The starting design was a 77-residue helical minibinder that lay with its first and third helices against a mostly helical face of the toxin ParE1/3/4 from Burkholderiales. All structures described here were computed, and every gain, loss or neutral effect is likewise an estimate and not a measurement.

Target sequence: MAKKPILQRAKALEDIDESLGYYLQNASPRIAHAFIDALEKAYAHIGKHPLSGSLRYAYELNMPDLRTWPLKRFPHLIFYIETAEHIEIWRVLHQQRDIPSWMHSTT

Starting binder sequence: DSDEDEDEEEEEEELARVIAKLRRRVRRFLETSDSEEDKERAERYFNEILIAFREGDKERFREIFYKLMRLLFIRRQ

A model of the two together, with the target as the first chain:
């Protein structure tokens, strides 16, 4: 199955920069590398299976095409939207620090 | 106490393993990137990381690691 190209929006890049810096400062280069490795693997999955992401937050944010995919071993969610030509990565947010708990209570 | 020496040896081994992973990422980047400028930057950053590791300069290691990982993965349009 062909992979659709990934484009990272500026705010997503800022989110990633913040997390990378956080892990370098508060953990280790090993953990920081693991975070980037997890992102790379998640992007490969999303590019190959763009419809597999959850629509959990789409209603609350009034963005009906917005999907999320979790990072393996990290508490982050990748927020993305599929377009005709690419997958746009909109945010990469830590679930506990960056996403209000009221948004986690959707059923 | 030998705990301090063991911790430093363990940390050095961990950093060496990170360096090995970075070498593989740089190799892939050199093989796939279309930007000669970015390839030169990747090589320079990797060489600087090796120097920082040999000198035990952990702050410089982290600084260059951050710049290298941004170059190799976090690309801005």
């Amino acid at each position: 199955m062909a992979k659709k190209p990934i484009l990272q929006r500026a705010k997503a890049l800022e989110d990633i920069d913040e997390s990378l810096g956080y892990y370098l400062q508060n953990a280790s280069p090993r953990i920081a590398h693991a975070f980037i490795d997890a992102l790379e693997k998640a992007y490969a999955h999303i590019g190959k299976h763009p419809l597999s992401g959850s629509l959990r937050y789409a209603y609350e944010l009034n963005m009906p095409d917005l999907r999320t995919w979790p990072l393996k071993r990290f508490p982050h969610l990748i927020f993305y939207i599929e377009t005709a030509e690419h997958i746009e990565i909109w945010r990469v947010l830590h679930q506990q620090r960056d996403i209000p708990s009221w948004m986690h209570s959707t059923t | 106490d030998s705990d301090e020496d063991e911790d430093e040896e363990e940390e050095e081994e961990e950093l060496a393993r990170v360096i090995a992973k970075l070498r593989r990422r740089v190799r892939r980047f050199l093989e796939t990137s279309d930007s000669e400028e970015d390839k030169e930057r990747a090589e320079r950053y990797f060489n600087e990381i090796l120097i920082a590791f040999r000198e035990g300069d952990k702050e410089r290691f982290r600084e260059i690691f951050y710049k290298l990982m941004r170059l190799l993965f976090i690309r801005r349009q």

The binder's first helix ran past the target's Pro29, Arg30 and His33 and reached the acidic Asp37 and Glu40. Its third helix and the following loop covered a largely hydrophobic stretch that included the target's Leu13, Ile16, Leu20, Leu24 and Ile36. Each design was made by mutating the best binder so far, called the baseline, and was compared with it.

The first design had leucine in place of Phe65 and aspartate in place of Arg70, both on the third helix. Phe65 had rested against the target's Leu24, Pro29, Ala32 and His33, and Arg70 had formed a salt bridge with its Asp17. The design ranked far worse and could not be placed reliably on the target. A smaller side chain may have left a gap while the aspartate repelled Asp17, but the two effects could not be separated.

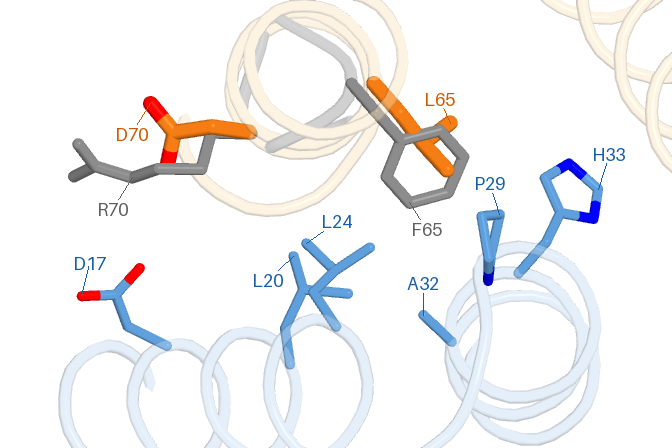
Leucine in place of Phe65 and aspartate in place of Arg70, near the target's Asp17, Leu24 and His33, with old side chains gray, new ones orange and target residues blue. Dashes in these pictures mark polar contacts in a single prediction; the text follows the consensus of the predictions, so the two can differ.

Next came tyrosine in place of Leu22, which had only grazed the target's His33, and isoleucine in place of Phe73, which had lain against its Ile36, Leu39, Glu40 and Tyr43. The predicted effect was strongly negative, and the binding pose became uncertain. A short, branched isoleucine probably could not cover the ring's surface, although the bulky tyrosine may also have disturbed the first helix.

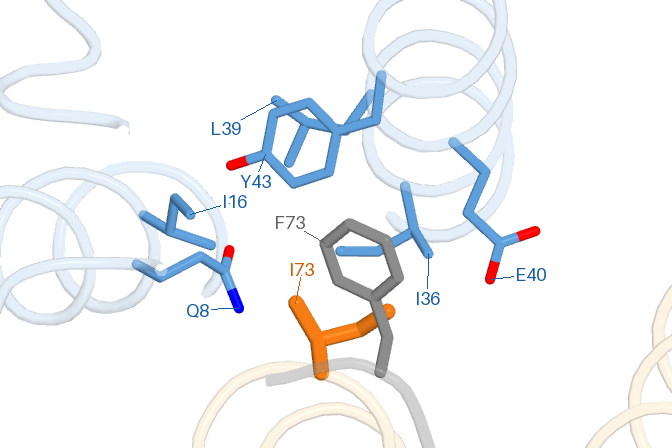
Isoleucine in place of Phe73, with the target's Ile36, Leu39, Glu40 and Tyr43.

At the binder's C-terminus, valine was tried in place of Gln77, which had made marginal contact with the target's Leu7. Predicted affinity hardly moved. The valine did settle against Leu7, but a small hydrophobic contact at a probably mobile chain end may be worth little.

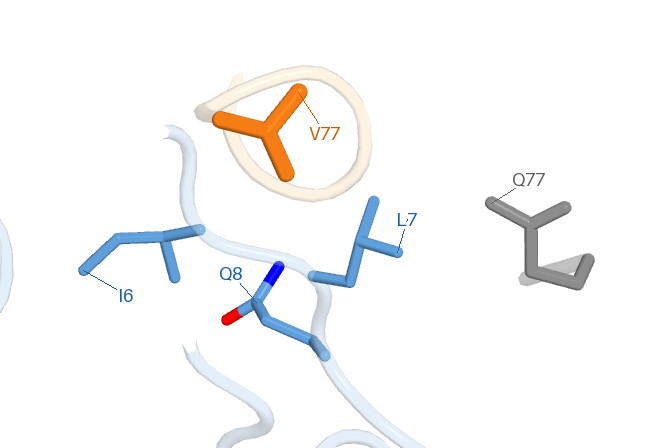
Valine in place of Gln77 beside the target's Leu7 and Gln8, with the old binder overlaid on the new pose.

Glutamine in place of Glu14 altered a first-helix residue that had leaned on the target's Arg30 and formed a salt bridge with it. This design ranked about level with the baseline. The glutamine stayed against Arg30 and hydrogen-bonded to it, while the binder's Arg28 gained a salt bridge to the target's Glu40. A neutral polar partner for Arg30 seemed sufficient.

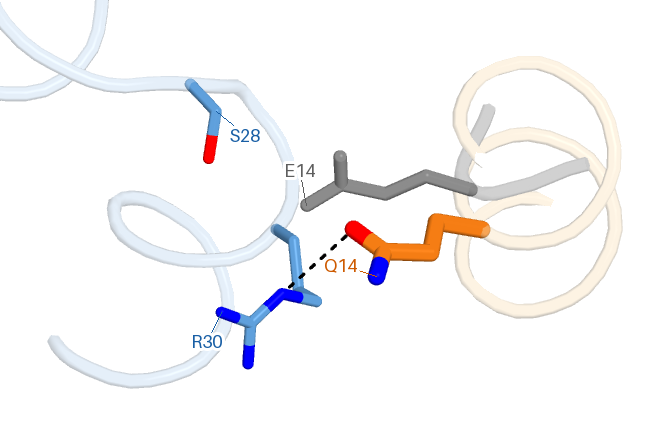
Glutamine in place of Glu14, with the target's Ser28 and Arg30.

Further along that helix, glutamine went in place of Arg25. The arginine had lain against the target's His33, hydrogen-bonded to it, and formed salt bridges with Asp37 and Glu40. The mutation was computed to be neutral. Only the hydrogen bond to His33 remained, which suggested that the salt bridges were dispensable as long as it held.

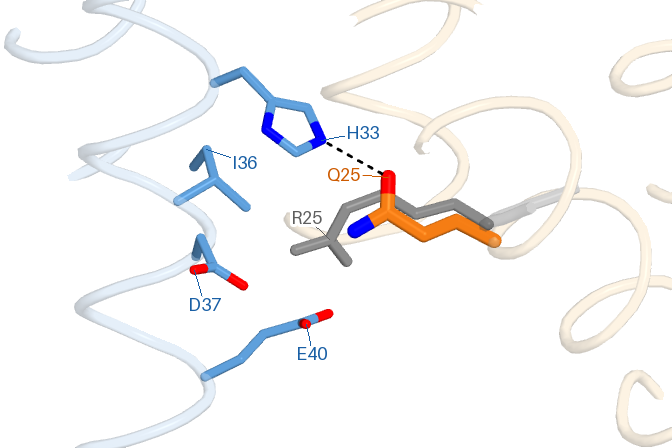
Glutamine in place of Arg25, with the target's His33, Asp37 and Glu40.

Another design put tyrosine in place of Glu14, the salt-bridge partner of the target's Arg30. By the model, it was less likely to bind, and no dependable pose emerged. Since glutamine had been tolerated, the trouble was more plausibly the bulky, rigid ring than the lost charge.

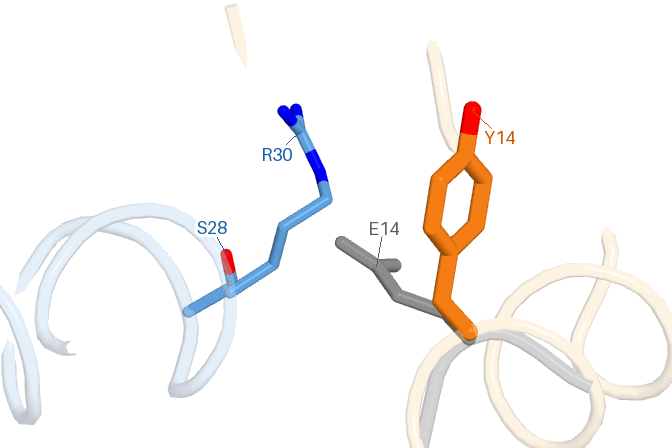
Tyrosine in place of Glu14 near the target's Ser28 and Arg30, overlaid on the earlier design's pose.

Tryptophan in place of Glu14 was then combined with tyrosine in place of Phe65, changing both the partner of the target's Arg30 and the ring between its Leu24 and His33. The pair was computed to be unfavorable, again with an uncertain pose. Another large ring at position 14 could explain this by itself, so any cost of adding a hydroxyl at the largely nonpolar site around position 65 remained unknown.

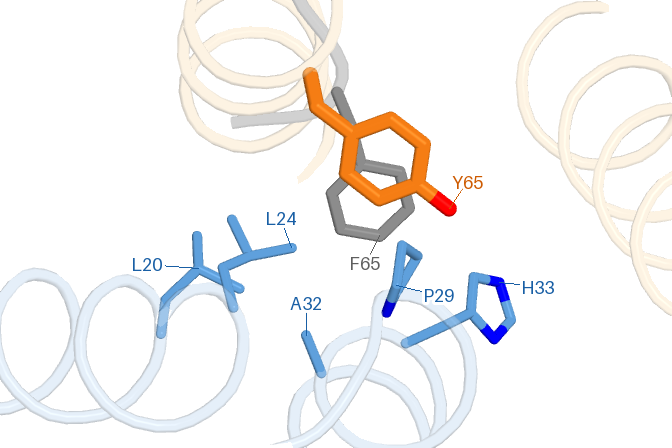
Tyrosine in place of Phe65 near the target's Leu24, Pro29, Ala32 and His33, overlaid on the earlier design's pose.

Two binder residues that had both rested on the target's Pro29 were changed together, with glutamate in place of Leu15 and tryptophan in place of Phe61. The ranking was essentially unchanged. The glutamate made no lasting contact, whereas the tryptophan still covered Pro29. Either this patch was forgiving or the two mutations offset each other.

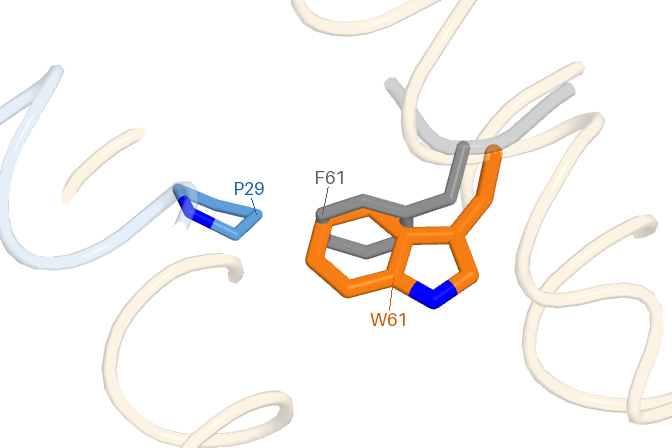
Tryptophan in place of Phe61, with the target's Pro29.

Lysine was placed on the third helix in place of Arg62, which had just brushed the target's Leu24 and Pro29. Predicted affinity increased, and this design became the baseline. The lysine touched the same two residues just as lightly, so the contacts did not explain the gain.

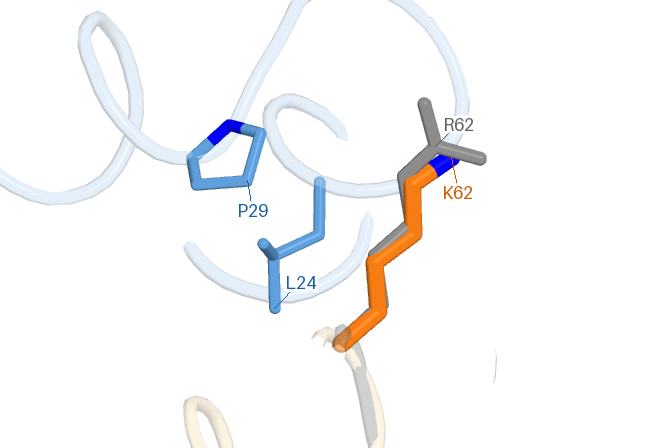
Lysine in place of Arg62, with the target's Leu24 and Pro29.

With Lys62 retained, the next design had tyrosine in place of Arg28, a first-helix residue that in this baseline formed a salt bridge with the target's Glu40. The predicted effect was negligible. The tyrosine found no steady partner, and the binder's Arg76 came to rest on the target's Leu13. The lost salt bridge had apparently contributed little.

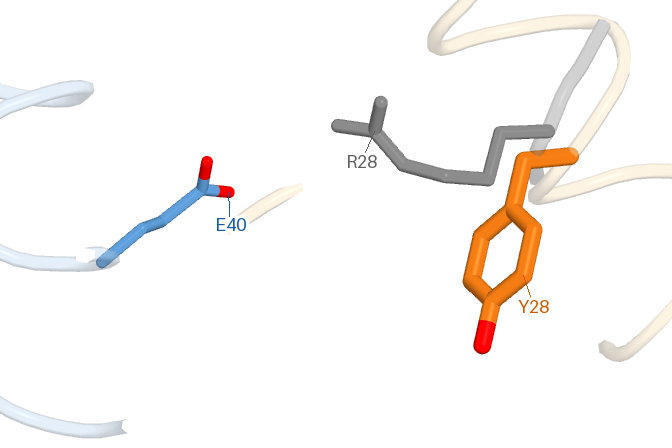
Tyrosine in place of Arg28, with the target's Glu40.

Alanine in place of Arg25 shortened the side chain that had hydrogen-bonded to the target's His33 and paired with its Asp37 and Glu40. This design was far less likely to bind, by the model. Alanine made no stable contact with the target. Set beside the earlier glutamine, it pointed to the bond with His33 as the interaction worth keeping.

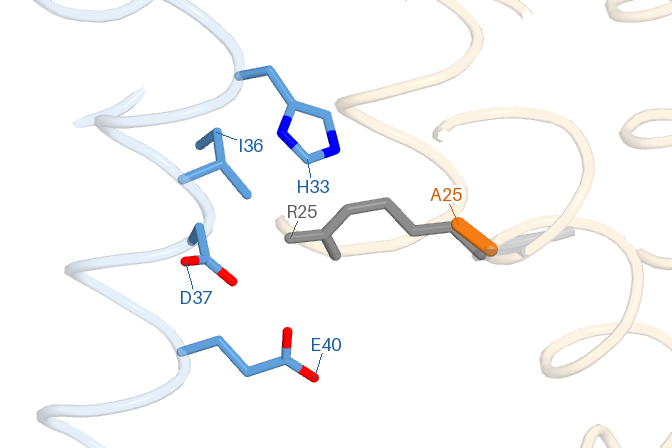
Alanine in place of Arg25, with the target's His33, Asp37 and Glu40.

Serine in place of Arg25 offered a small polar group to the same three target residues. It ranked worse than the baseline. The serine held no contact with the target, and the binder's Val18 lost touch with the target's Pro29. Polarity alone seemed insufficient, probably because the side chain also had to be long enough to reach His33.

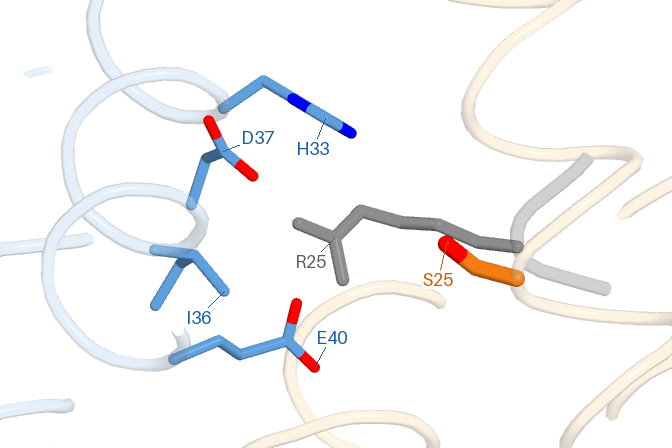
Serine in place of Arg25, with the target's His33, Asp37 and Glu40.

Arginine was then restored in place of Lys62, at the fringe of the target's Leu24 and Pro29, along with methionine in place of Leu72, a third-helix residue with no regular target contact. Predicted affinity stayed about the same. Neither position changed its contacts, though the binder's Tyr66 gained one with the target's Gly21 and its Arg25 no longer lay against His33. The methionine may have masked a loss, or lysine's advantage may have been less secure than it first appeared. The baseline kept Lys62 and Leu72.

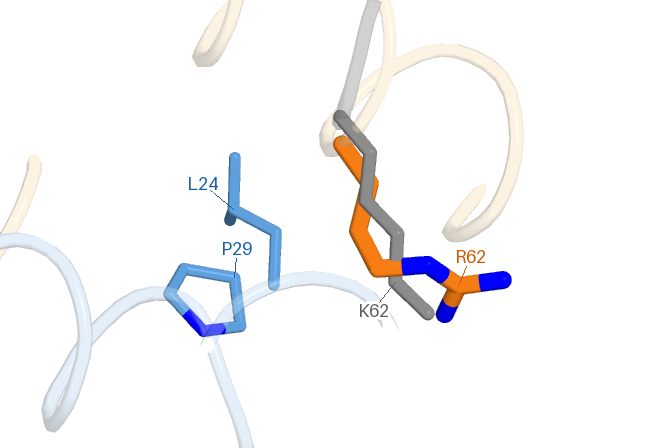
Arginine in place of Lys62, with the target's Leu24 and Pro29.

The following design had methionine in place of Phe61 and phenylalanine in place of Tyr66. Phe61 had covered the target's Pro29, while Tyr66 had hydrogen-bonded to its Asp17 and lain across Asp17, Leu20 and Leu24. The combination was computed to be neutral. Methionine only skimmed Pro29, and phenylalanine lost the hydrogen bond but kept the other contacts and added Gly21. Elsewhere, the binder's Gln77 met the target's Tyr43 and its Phe65 left Ala32. Neither the ring at position 61 nor the tyrosine hydroxyl appeared essential.

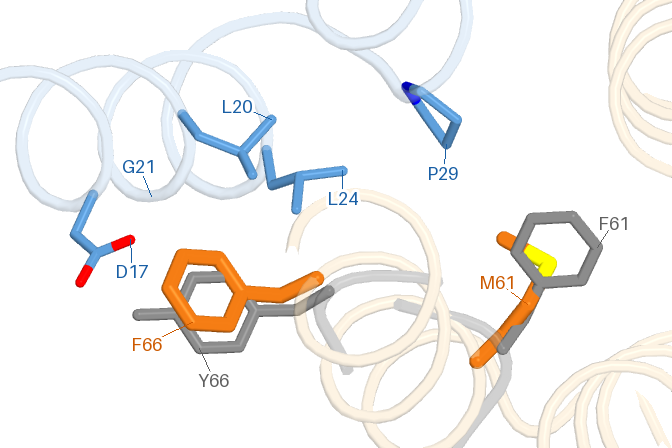
Phenylalanine in place of Tyr66 and methionine in place of Phe61, with the target's Asp17, Leu20, Leu24 and Pro29.

Glutamine in place of Tyr66 removed the ring altogether from its site over the target's Asp17, Leu20 and Leu24. The predicted effect was strongly positive, and the mutation joined Lys62 in the baseline. Glutamine hydrogen-bonded to both the side chain and the backbone of Asp17 while still touching both leucines. The binder's Lys62 now rested on Leu24 and its Met69 on Leu20, while its Phe65 left the target's Pro29 and Met69 left His33. The slimmer side chain probably let the helix settle differently, with an amide well suited to the polar groups of Asp17.

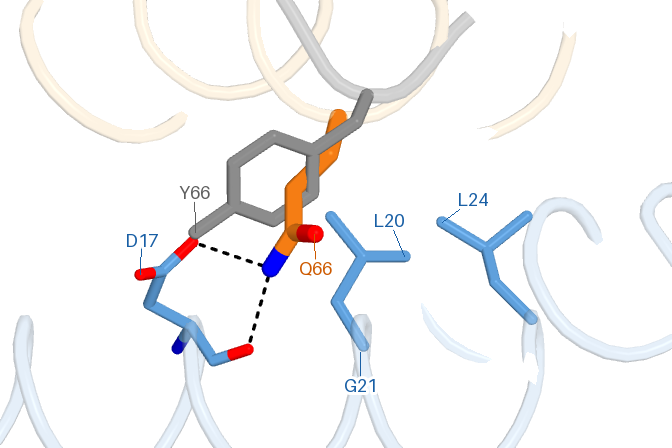
Glutamine in place of Tyr66, with the target's Asp17, Leu20, Gly21 and Leu24.

On that background came alanine in place of Glu31, a first-helix residue with no steady target contact, and leucine in place of Ile74, which had sat in the closing loop against the target's Leu13, Ile16 and Asp17. The design ranked better, and both mutations were carried forward. Leucine touched the same three residues, alanine stayed clear of the target, and the binder's Arg75 gained a backbone hydrogen bond to the target's Gln8. Leucine's shape may have helped position the loop, or alanine may have steadied its helix, but neither was tested alone.

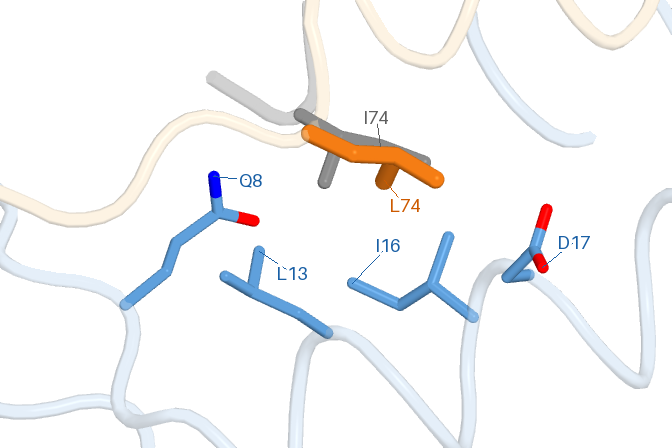
Leucine in place of Ile74, with the target's Gln8, Leu13, Ile16 and Asp17.

Glutamate in place of Arg17 reversed a charge on the binder's first helix, at a position that had made no consistent contact with the target. By the model, binding was about as likely as before. The glutamate came only to the edge of the target's Arg30, presumably too loosely for the opposite charges to matter.

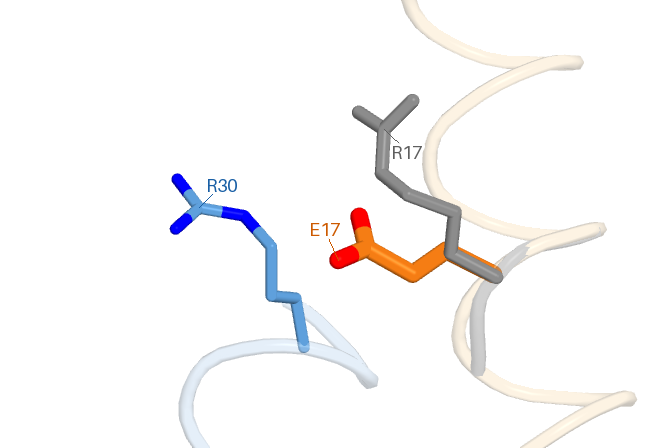
Glutamate in place of the binder's Arg17, with the target's Arg30.

Arginine in place of Gln66 was paired with tyrosine in place of Phe73. Gln66 had made two hydrogen bonds to the target's Asp17 and touched its Leu20 and Leu24. Phe73 had contacted the target's Ile16, Ile36, Leu39, Glu40 and Tyr43 and made a backbone hydrogen bond to Gln8. Predicted affinity decreased. Arginine kept the bond to the Asp17 backbone, formed a salt bridge with its side chain and lay on Leu20, Gly21 and Leu24. Tyrosine kept the Gln8 bond but rested only on Ile36. The binder also lost the contact of Val18 with the target's Pro29 and the bond from Arg75 to Gln8. A hydroxyl fitting poorly into the hydrophobic site was a plausible cause, though arginine could not be ruled out.

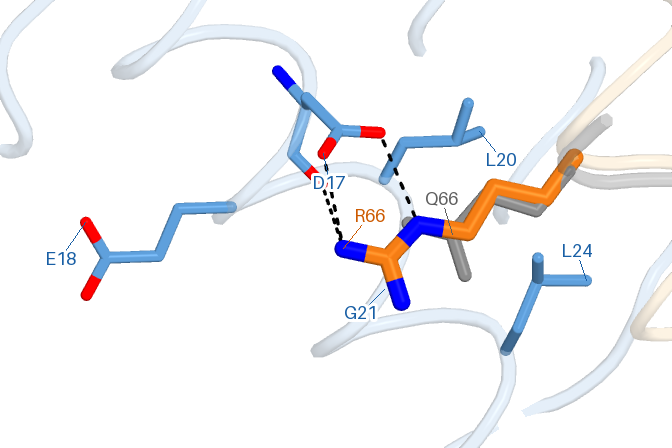
Arginine in place of Gln66, with the target's Asp17, Leu20, Gly21 and Leu24.

The best design overall carried alanine in place of Glu31, lysine in place of Arg62, glutamine in place of Tyr66 and leucine in place of Ile74. It ranked far better than the start, and its interface was predicted with confidence. In that model, Lys62 also hydrogen-bonded to the backbone of the target's Leu24.

Final binder sequence: DSDEDEDEEEEEEELARVIAKLRRRVRRFLATSDSEEDKERAERYFNEILIAFREGDKERFKEIFQKLMRLLFLRRQ

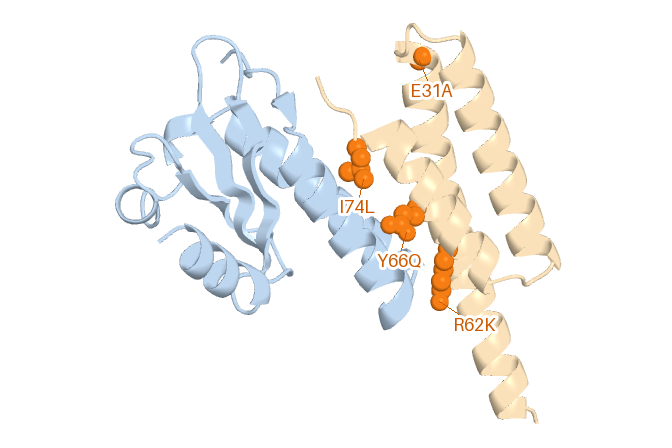
The final complex, with the target pale blue, the binder pale orange and side chains that differ from the start as orange spheres.

Overall, the predictions favored a binder whose third helix and loop combined hydrophobic coverage with polar contacts to the target's Asp17. The clearest preference was for glutamine over tyrosine at binder position 66, bonding to Asp17 at both side chain and backbone, with Arg70 supplying a salt bridge nearby. The binder's Phe65, Met69, Phe73 and Leu74 covered the hydrophobic surface, and Lys62 was a more tentative preference. Designs that changed Phe65, Arg70 or Phe73 all ranked lower, though always with a second mutation present, so keeping these residues was the cautious choice.

On the first helix, the predictions favored a long polar residue at position 25, arginine or glutamine, to reach the target's His33, and glutamate or glutamine at position 14 to meet its Arg30. Binder positions 15, 17, 28, 61, 72 and 77 appeared more tolerant. The choices to avoid, by the model, were short side chains at position 25, large rings at position 14 and, less certainly, departures from phenylalanine at positions 65 and 73 or an acidic residue facing the target's Asp17.